The binder, a nanobody, covers a helix, a neighboring strand and nearby loops on a C2H2-type domain-containing protein from Nitrosopumilaceae. Hydrophobic side chains fill the middle of this surface, with lysines at its edges. All structures and binding effects here come from computation, not experiment.

Target: MITVDCTNAPVIKDQMLIHVADKLGALPILKSEKFILTNPDDSKSINKSDVLHAISDFLKSVNLQEDFQIIPKGDNIKIEPLDVKDMKERLENITVKKKELFFECAHCGFITQYETELKSHKLIHYI

Starting nanobody: DVQLQASGGGSVQAGGSLRLSCVASQNISDFFPMGWYRQVPGSQRERVALIQFDSTKSAGSVEGRFTISRDNAKNSIYLQMNNLKPEDSAVYYCRADYEDTYWGQGTQVTVSS

A model of the two together, with the target as the first chain:
Amino acid sequence: MITVDCTNAPVIKDQMLIHVADKLGALPILKSEKFILTNPDDSKSINKSDVLHAISDFLKSVNLQEDFQIIPKGDNIKIEPLDVKDMKERLENITVKKKELFFECAHCGFITQYETELKSHKLIHYI
Amino acid sequence: DVQLQASGGGSVQAGGSLRLSCVASQNISDFFPMGWYRQVPGSQRERVALIQFDSTKSAGSVEGRFTISRDNAKNSIYLQMNNLKPEDSAVYYCRADYEDTYWGQGTQVTVSS
């Protein structure tokens, strides 16, 4: 699994998660200051290089590629702003195109933006 | 473990040009965040230029005069410095962030009026 630490970039965390998980077919776990990417197939791992390229592509798509560094350290990738003082105001004005999709488990009301996560979740209900 | 070796410094008159090189001890890829920093005695190191993937950013004081580039086949980054000014005189360091932060040994640039 790969962890993407957004402690210093919280405003882009959710949209970045959607982009990266969708591009890689990864199973995401959303946390308050980070997200975790896993493979739906337990026998396979997530490729770190593919995660890094997907993050770079996201930043380009929202014109933030010059505002953040992507710092890989093992299975942890940290997103660091290059100029913190003006970043909050600028990011509040950003418009990010995102897929307005959510997937809901009809059995328990579990909600996710990721189809692969819902599929894996639904398996717990067939016992 | 990455070792960085910076070179290409020297003495030049104002208006001149220099090209700095930084060679990494292992294969670097375009996701490797790298950059050039400079330090004047009595001051802290300041960021001059950064590169990651195909994205670059230069400090405002050198914008339009300095260009950072990368050649992954040679495991190297470069700083093309044009229209040099006396205030550009400093020790220039390359930096890489991969698993840890690594600094080169620095190369002196001296610009005389």
């Amino acid at each position: 699994m790969i962890t993407v630490d957004c402690t210093n970039a919280p405003v882009i965390k959710d949209q970045m998660l959607i982009h990266v998980a969708d591009k890689l077919g990864a199973l995401p776990i959303l946390k308050s200051e980070k997200f975790i990417l896993t493979n739906p197939d337990d026998s396979k791992s997530i490729n770190k290089s593919d995660v890094l390229h997907a993050i770079s592509d996201f930043l380009k798509s929202v014109n933030l590629q010059e505002d953040f560094q992507i710092i890989p350290k093992g299975d942890n990738i940290k997103i660091e702003p290059l100029d913190v003082k003006d970043m909050k105001e600028r990011l509040e004005n950003i418009t990010v195109k995102k897929k307005e999709l959510f997937f809901e488990c009809a059995h328990c009301g579990f909600i996710t933006q990721y189809e692969t996560e819902l599929k894996s979740h639904k398996l717990i209900h067939y016992i | 473990d990455v070792q960085l070796q910076a070179s290409g410094g020297g003495s030049v008159q104002a208006g001149g040009s220099l090209r700095l090189s930084c060679v990494a001890s292992q294969n670097i890829s375009d996701f490797f965040p790298m950059g050039w920093y400079r330090q004047v005695p009595g001051s802290q190191r300041e960021r001059v230029a950064l590169i990651q993937f195909d994205s670059t950013k230069s400090a405002g004081s050198v914008e339009g005069r300095f260009t950072i580039s990368r050649d992954n086949a040679k495991n190297s980054i470069y700083l093309q410095m044009n229209n040099l000014k006396p205030e550009d005189s400093a020790v220039y360091y390359c930096r890489a962030d991969y698993e840890d932060t690594y600094w080169g040994q620095g190369t002196q640039v001296t610009v005389s009026s």

Numbering is sequential along each chain, not by an antibody scheme. Each mutant is made from, and compared with, the best nanobody so far, the incumbent.

## Mutant 1: D54S/Y98R

The binder's Asp54, in CDR2, forms a salt bridge with target Lys60, while Tyr98 in CDR3 grazes target Pro72. Predicted binding is far weaker, with no reliable pose. Serine cannot supply the charge pair, and arginine may be unwelcome near the target's lysines.

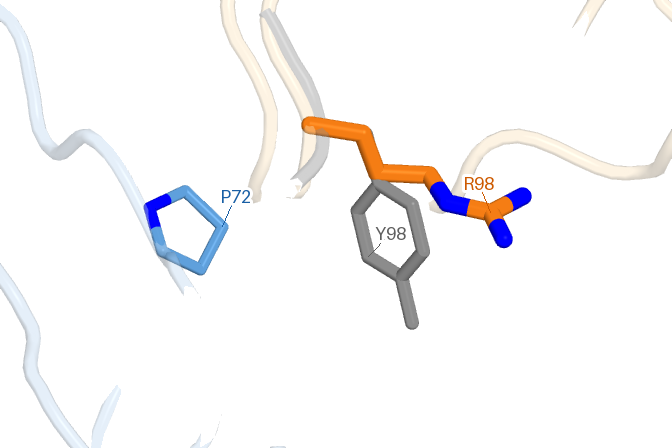
Y98R laid onto the earlier pose beside target Pro72, with the old side chain gray, the new one orange and the target blue. Each close-up shows one of several predicted models, with close polar atoms joined by dashes; only those that persist from model to model count as bonds in the text.

## Mutant 2: D30S/F31W

In CDR1, Asp30 brushes target His53, and Phe31 rests against target Leu52 and Pro72. The pair makes predicted binding much weaker, and docking becomes uncertain. Tryptophan may be too bulky here, though the lost charge could also matter.

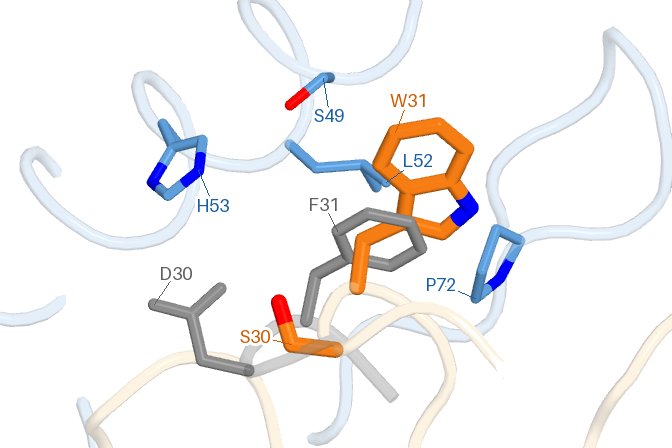
F31W and D30S near target Ser49, Leu52, His53 and Pro72.

## Mutant 3: F53N/D97T

Phe53 of CDR2 lies on the target helix across Leu52, His53 and Ser56; Asp97 of CDR3 only skims target Ile71 and Pro72. Far weaker binding is predicted, without a dependable pose. A small, polar asparagine probably cannot cover the helix as the ring does.

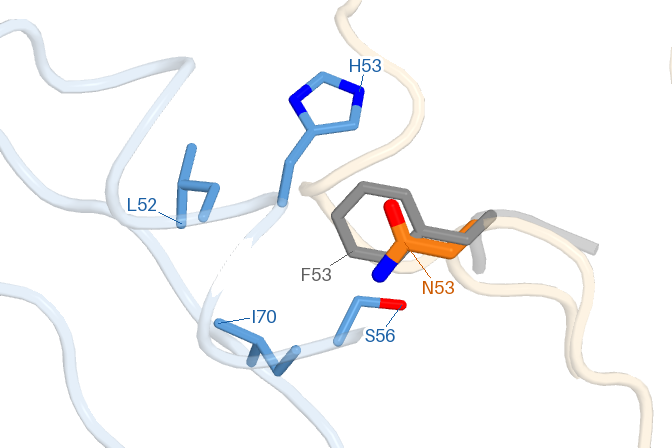
F53N laid onto the earlier pose, with target Leu52, His53, Ser56 and Ile70.

## Mutant 4: F53Y/S55L

The same ring gains a hydroxyl, and the binder's Ser55, which touches target Gln65, becomes leucine. Predicted binding is far weaker. The model cannot place this mutant convincingly; the hydroxyl may fit badly, or leucine may crowd a polar loop.

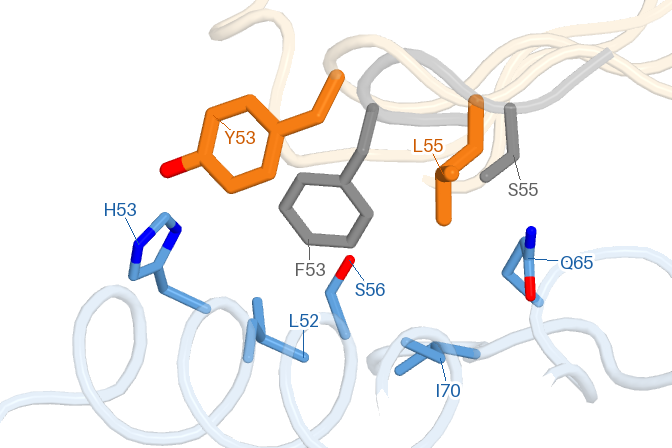
F53Y and S55L with target Leu52, His53, Ser56 and Gln65.

## Mutant 5: F31E/S55T

The binder's Phe31 contacts target Leu52 and Pro72, and its Ser55 meets target Gln65. Predicted binding is stronger, making this the incumbent. Glu31 keeps the Leu52 contact and hydrogen-bonds to target Ser49, while Thr55 and the binder's Lys57 both reach target Glu66. Glutamate plausibly suits a spot that is part greasy and part polar, but either mutation could be responsible.

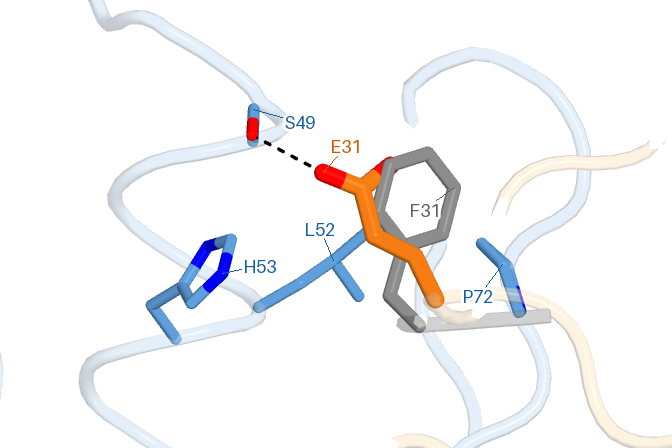
F31E with target Ser49, Leu52, His53 and Pro72.

## Mutant 6: D97N/E99Q

Two CDR3 acids become amides. Asp97 sits against target Ile71, and Glu99 pairs with target Lys48 and hydrogen-bonds to the Gly74 backbone. The result is much weaker predicted binding and an unresolved pose. Since the shapes hardly change, lost charge is the likely cause.

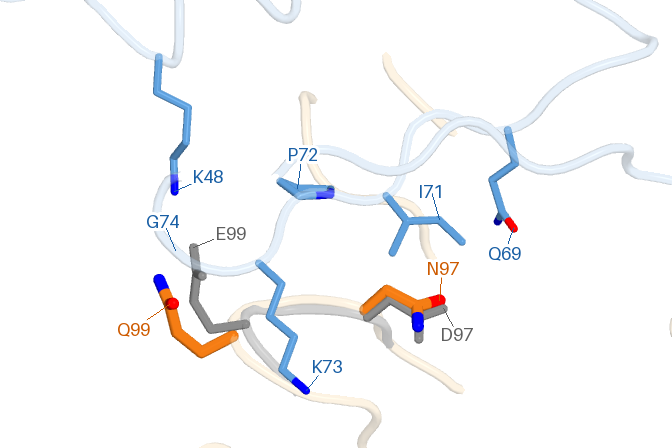
E99Q and D97N with target Lys48, Ile71, Lys73 and Gly74.

## Mutant 7: E31T/E99Y

This mutant replaces the binder's Glu31, on target Ser49 and Leu52, and Glu99, the partner of target Lys48. Binding is predicted to be far weaker. No credible pose emerges, perhaps because threonine is too short for Ser49 and tyrosine cannot form a salt bridge.

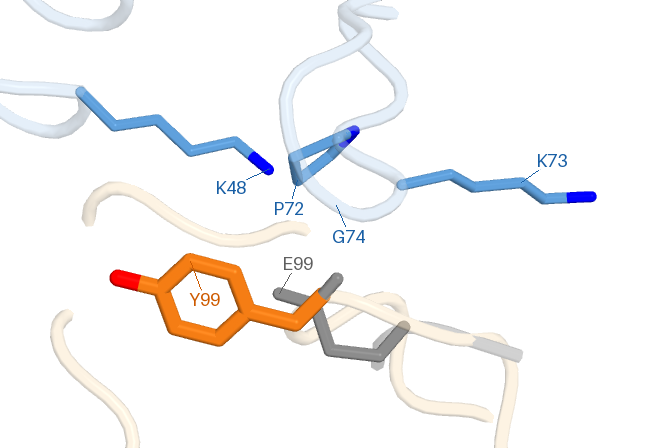
E99Y with target Lys48, Pro72, Lys73 and Gly74.

## Mutant 8: P33G/F53V

Pro33 of CDR1 leans on target Gln69, and the binder's Phe53 spans target Leu52, His53 and Ser56. Predicted binding comes out weaker. Val53 touches the same three residues, but Gly33 merely brushes target Pro72 and the nanobody shifts. Its Gln52 gains a hydrogen bond to the target's Phe68 backbone, while the Ser49 bond, the Lys48 salt bridge and binder Phe32's contact with Pro72 disappear. A smaller side chain and a looser loop probably seat the nanobody less well.

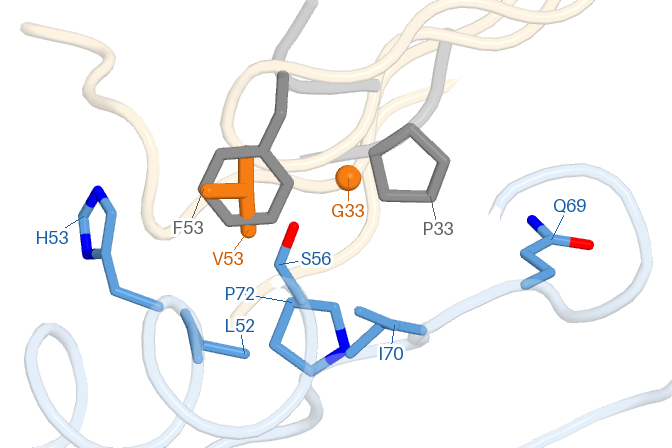
F53V and P33G with target Leu52, His53, Ser56, Gln69 and Pro72.

## Mutant 9: F32A/D54L

The binder's Phe32 lies against target Pro72, and its Asp54 pairs with target Lys60. Here predicted binding is weaker. Neither replacement holds a lasting contact. Losing the salt bridge is a likely cost, and alanine may also leave CDR1 less well supported.

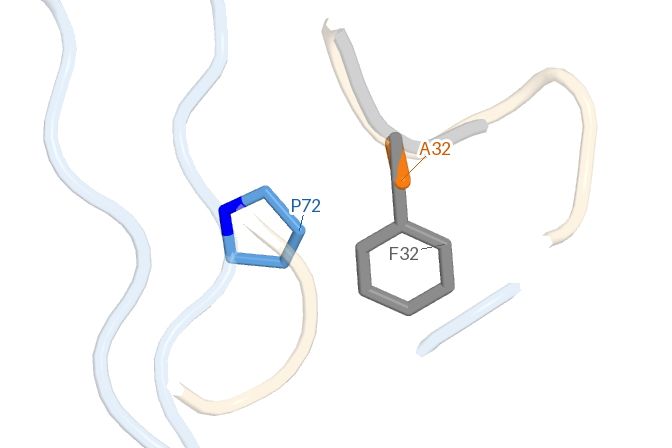
F32A beside target Pro72.

## Mutant 10: P33W/K57H

The binder's Pro33 meets target Gln69. Lys57 of CDR2 contacts target Glu66 and bonds to its backbone, but lies near the like-charged target Arg90. Predicted binding is much weaker, with no trustworthy pose. Any relief of repulsion is presumably outweighed by tryptophan's bulk or the loss of lysine's reach.

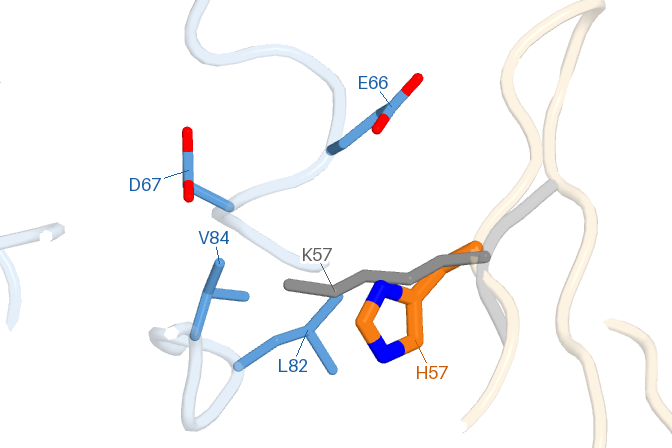
K57H with target Glu66, Asp67, Leu82 and Val84.

## Mutant 11: F53T/E99L

The binder gives up Phe53, on the target helix, and Glu99, which engages target Lys48 and Gly74. The prediction is for far weaker binding, and the pose is indeterminate. Threonine offers little hydrophobic cover and leucine no charge, so either could account for it.

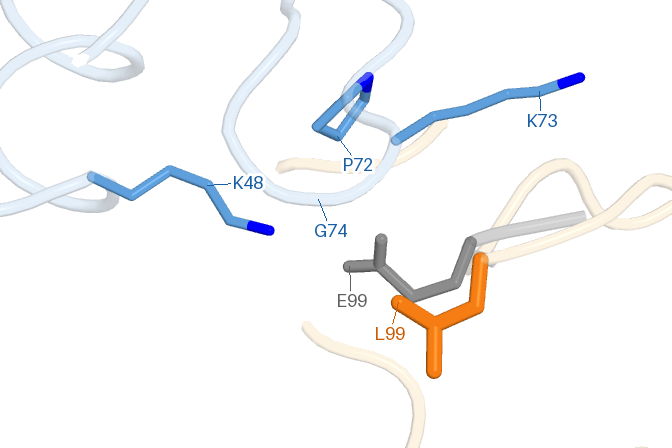
E99L laid onto the earlier pose, with target Lys48, Pro72, Lys73 and Gly74.

## Mutant 12: E31F/Q52W

The binder's Glu31, bonded to target Ser49, reverts to phenylalanine. Gln52 of CDR2, which touches target Ile70 and hydrogen-bonds to its backbone, becomes tryptophan. Predicted binding is far weaker, and the docking is unreliable. Phe31 was accommodated in the starting design, so the trouble may lie in this combination of large rings.

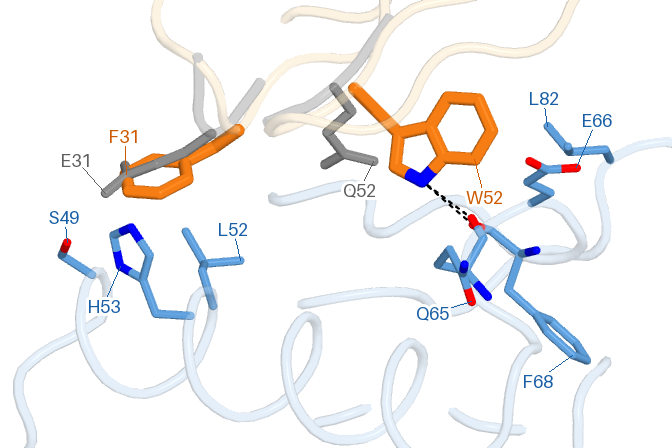
E31F and Q52W with target Ser49, Leu52, His53, Gln65 and Phe68.

## Mutant 13: Q52W/E99D

Tryptophan again replaces the binder's Gln52 at target Ile70, while Glu99, paired with target Lys48, shortens to aspartate. Stronger binding is predicted, and this mutant takes over as incumbent. Trp52 spreads across target Ile55, Ser56, Leu59 and Ile70, and Asp99 keeps the salt bridge and bonds to target Gly74 backbone to backbone.

Elsewhere, the binder's Phe32 reaches target Leu52, Pro33 moves from target Gln69 to Ile70, framework Tyr37 hydrogen-bonds to Gln69, and Lys57 stops packing against target Glu66. Filling the hydrophobic patch between helix and strand probably helps, although neither mutation is tested alone.

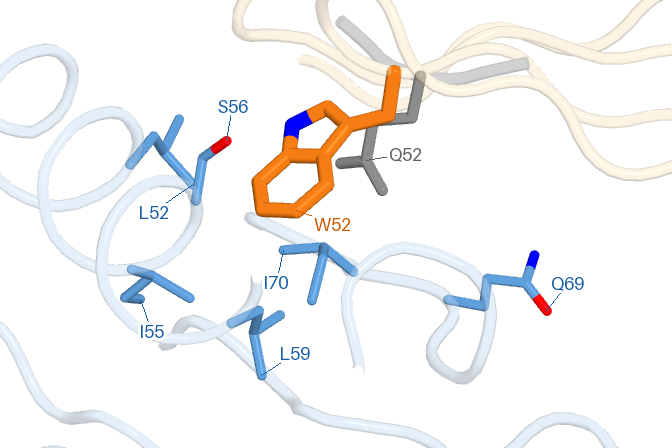
Q52W with target Leu52, Ile55, Ser56, Leu59 and Ile70.

## Mutant 14: L50F/T101S

Leu50 of CDR2 nestles against target Gln69 and Leu82; Thr101 of CDR3 scarcely reaches target Ile71. Together the mutations leave predicted binding much weaker and the pose unsettled. A rigid ring may not fit the space leucine occupies.

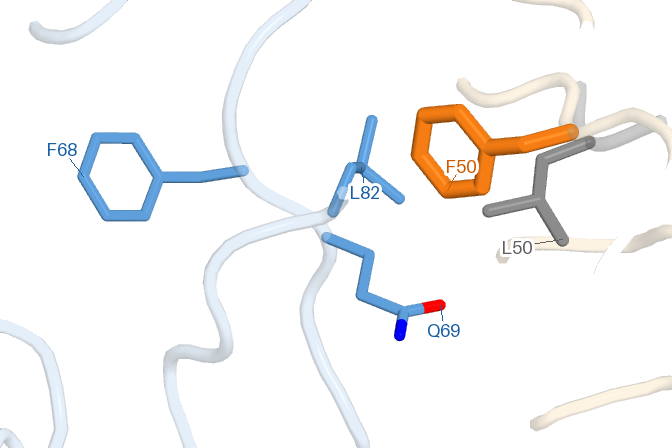
L50F with target Phe68, Gln69 and Leu82.

## Mutant 15: E31L/D99Q

The binder's Glu31 bonds to target Ser49 and touches Leu52 and His53, while Asp99 holds target Lys48 and Gly74. Far weaker binding is predicted, with no convincing pose. Leucine cannot make the Ser49 hydrogen bond, nor glutamine the salt bridge, and both losses may count.

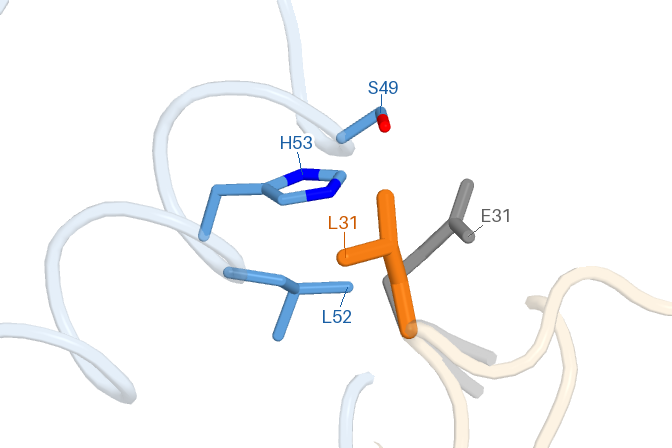
E31L laid onto the earlier pose, with target Ser49, Leu52 and His53.

## Mutant 16: D30E/F32W

The binder's Asp30 has no persistent contact, while its Phe32 touches target Leu52 and Pro72. Predicted binding is stronger, and the mutant becomes the incumbent. Yet Glu30 only grazes target His53, and Trp32 makes no stable contact. In CDR3, Asp97 now meets target Ile71, and Tyr98 lies against target Lys48 with a backbone hydrogen bond to it; binder Trp52 loses target Leu59. The mutated residues' own contacts do not explain the gain, which may come from repositioned loops.

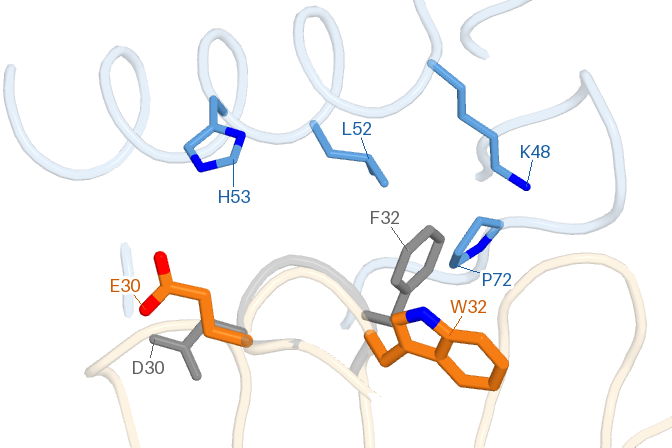
F32W and D30E with target Lys48, Leu52, His53 and Pro72.

## What the target wants

The best design is mutant 16, carrying D30E/F31E/F32W/Q52W/S55T/E99D. Its predicted binding is far stronger than the starting nanobody's, and its interface is modelled with confidence.

Final nanobody: DVQLQASGGGSVQAGGSLRLSCVASQNISEEWPMGWYRQVPGSQRERVALIWFDTTKSAGSVEGRFTISRDNAKNSIYLQMNNLKPEDSAVYYCRADYDDTYWGQGTQVTVSS

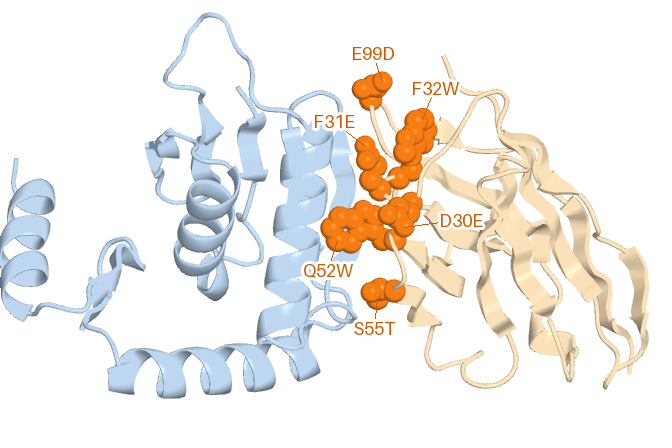
The final complex, target pale blue and binder pale orange, with side chains that differ from the start as orange spheres.

The predictions favor an aromatic center, with binder Trp52 between the target's helix and Ile70, and Phe53 across target Leu52, His53 and Ser56. Around it they favor acids facing the target's lysines: Asp54 for Lys60, an acid at 99 for Lys48, and the never-mutated Asp100 for Lys73. Binder Glu31 adds a hydrogen bond to target Ser49, Thr55 fits beside target Gln65 and Glu66, and the CDR3 backbone bonds to target Lys73 and Gly74.

Mutations always came in pairs, so individual preferences remain inferences. With that caveat, the predictions argue against neutralizing binder positions 31, 54, 97 or 99, replacing Pro33 or Phe53, shrinking position 32, or enlarging Leu50.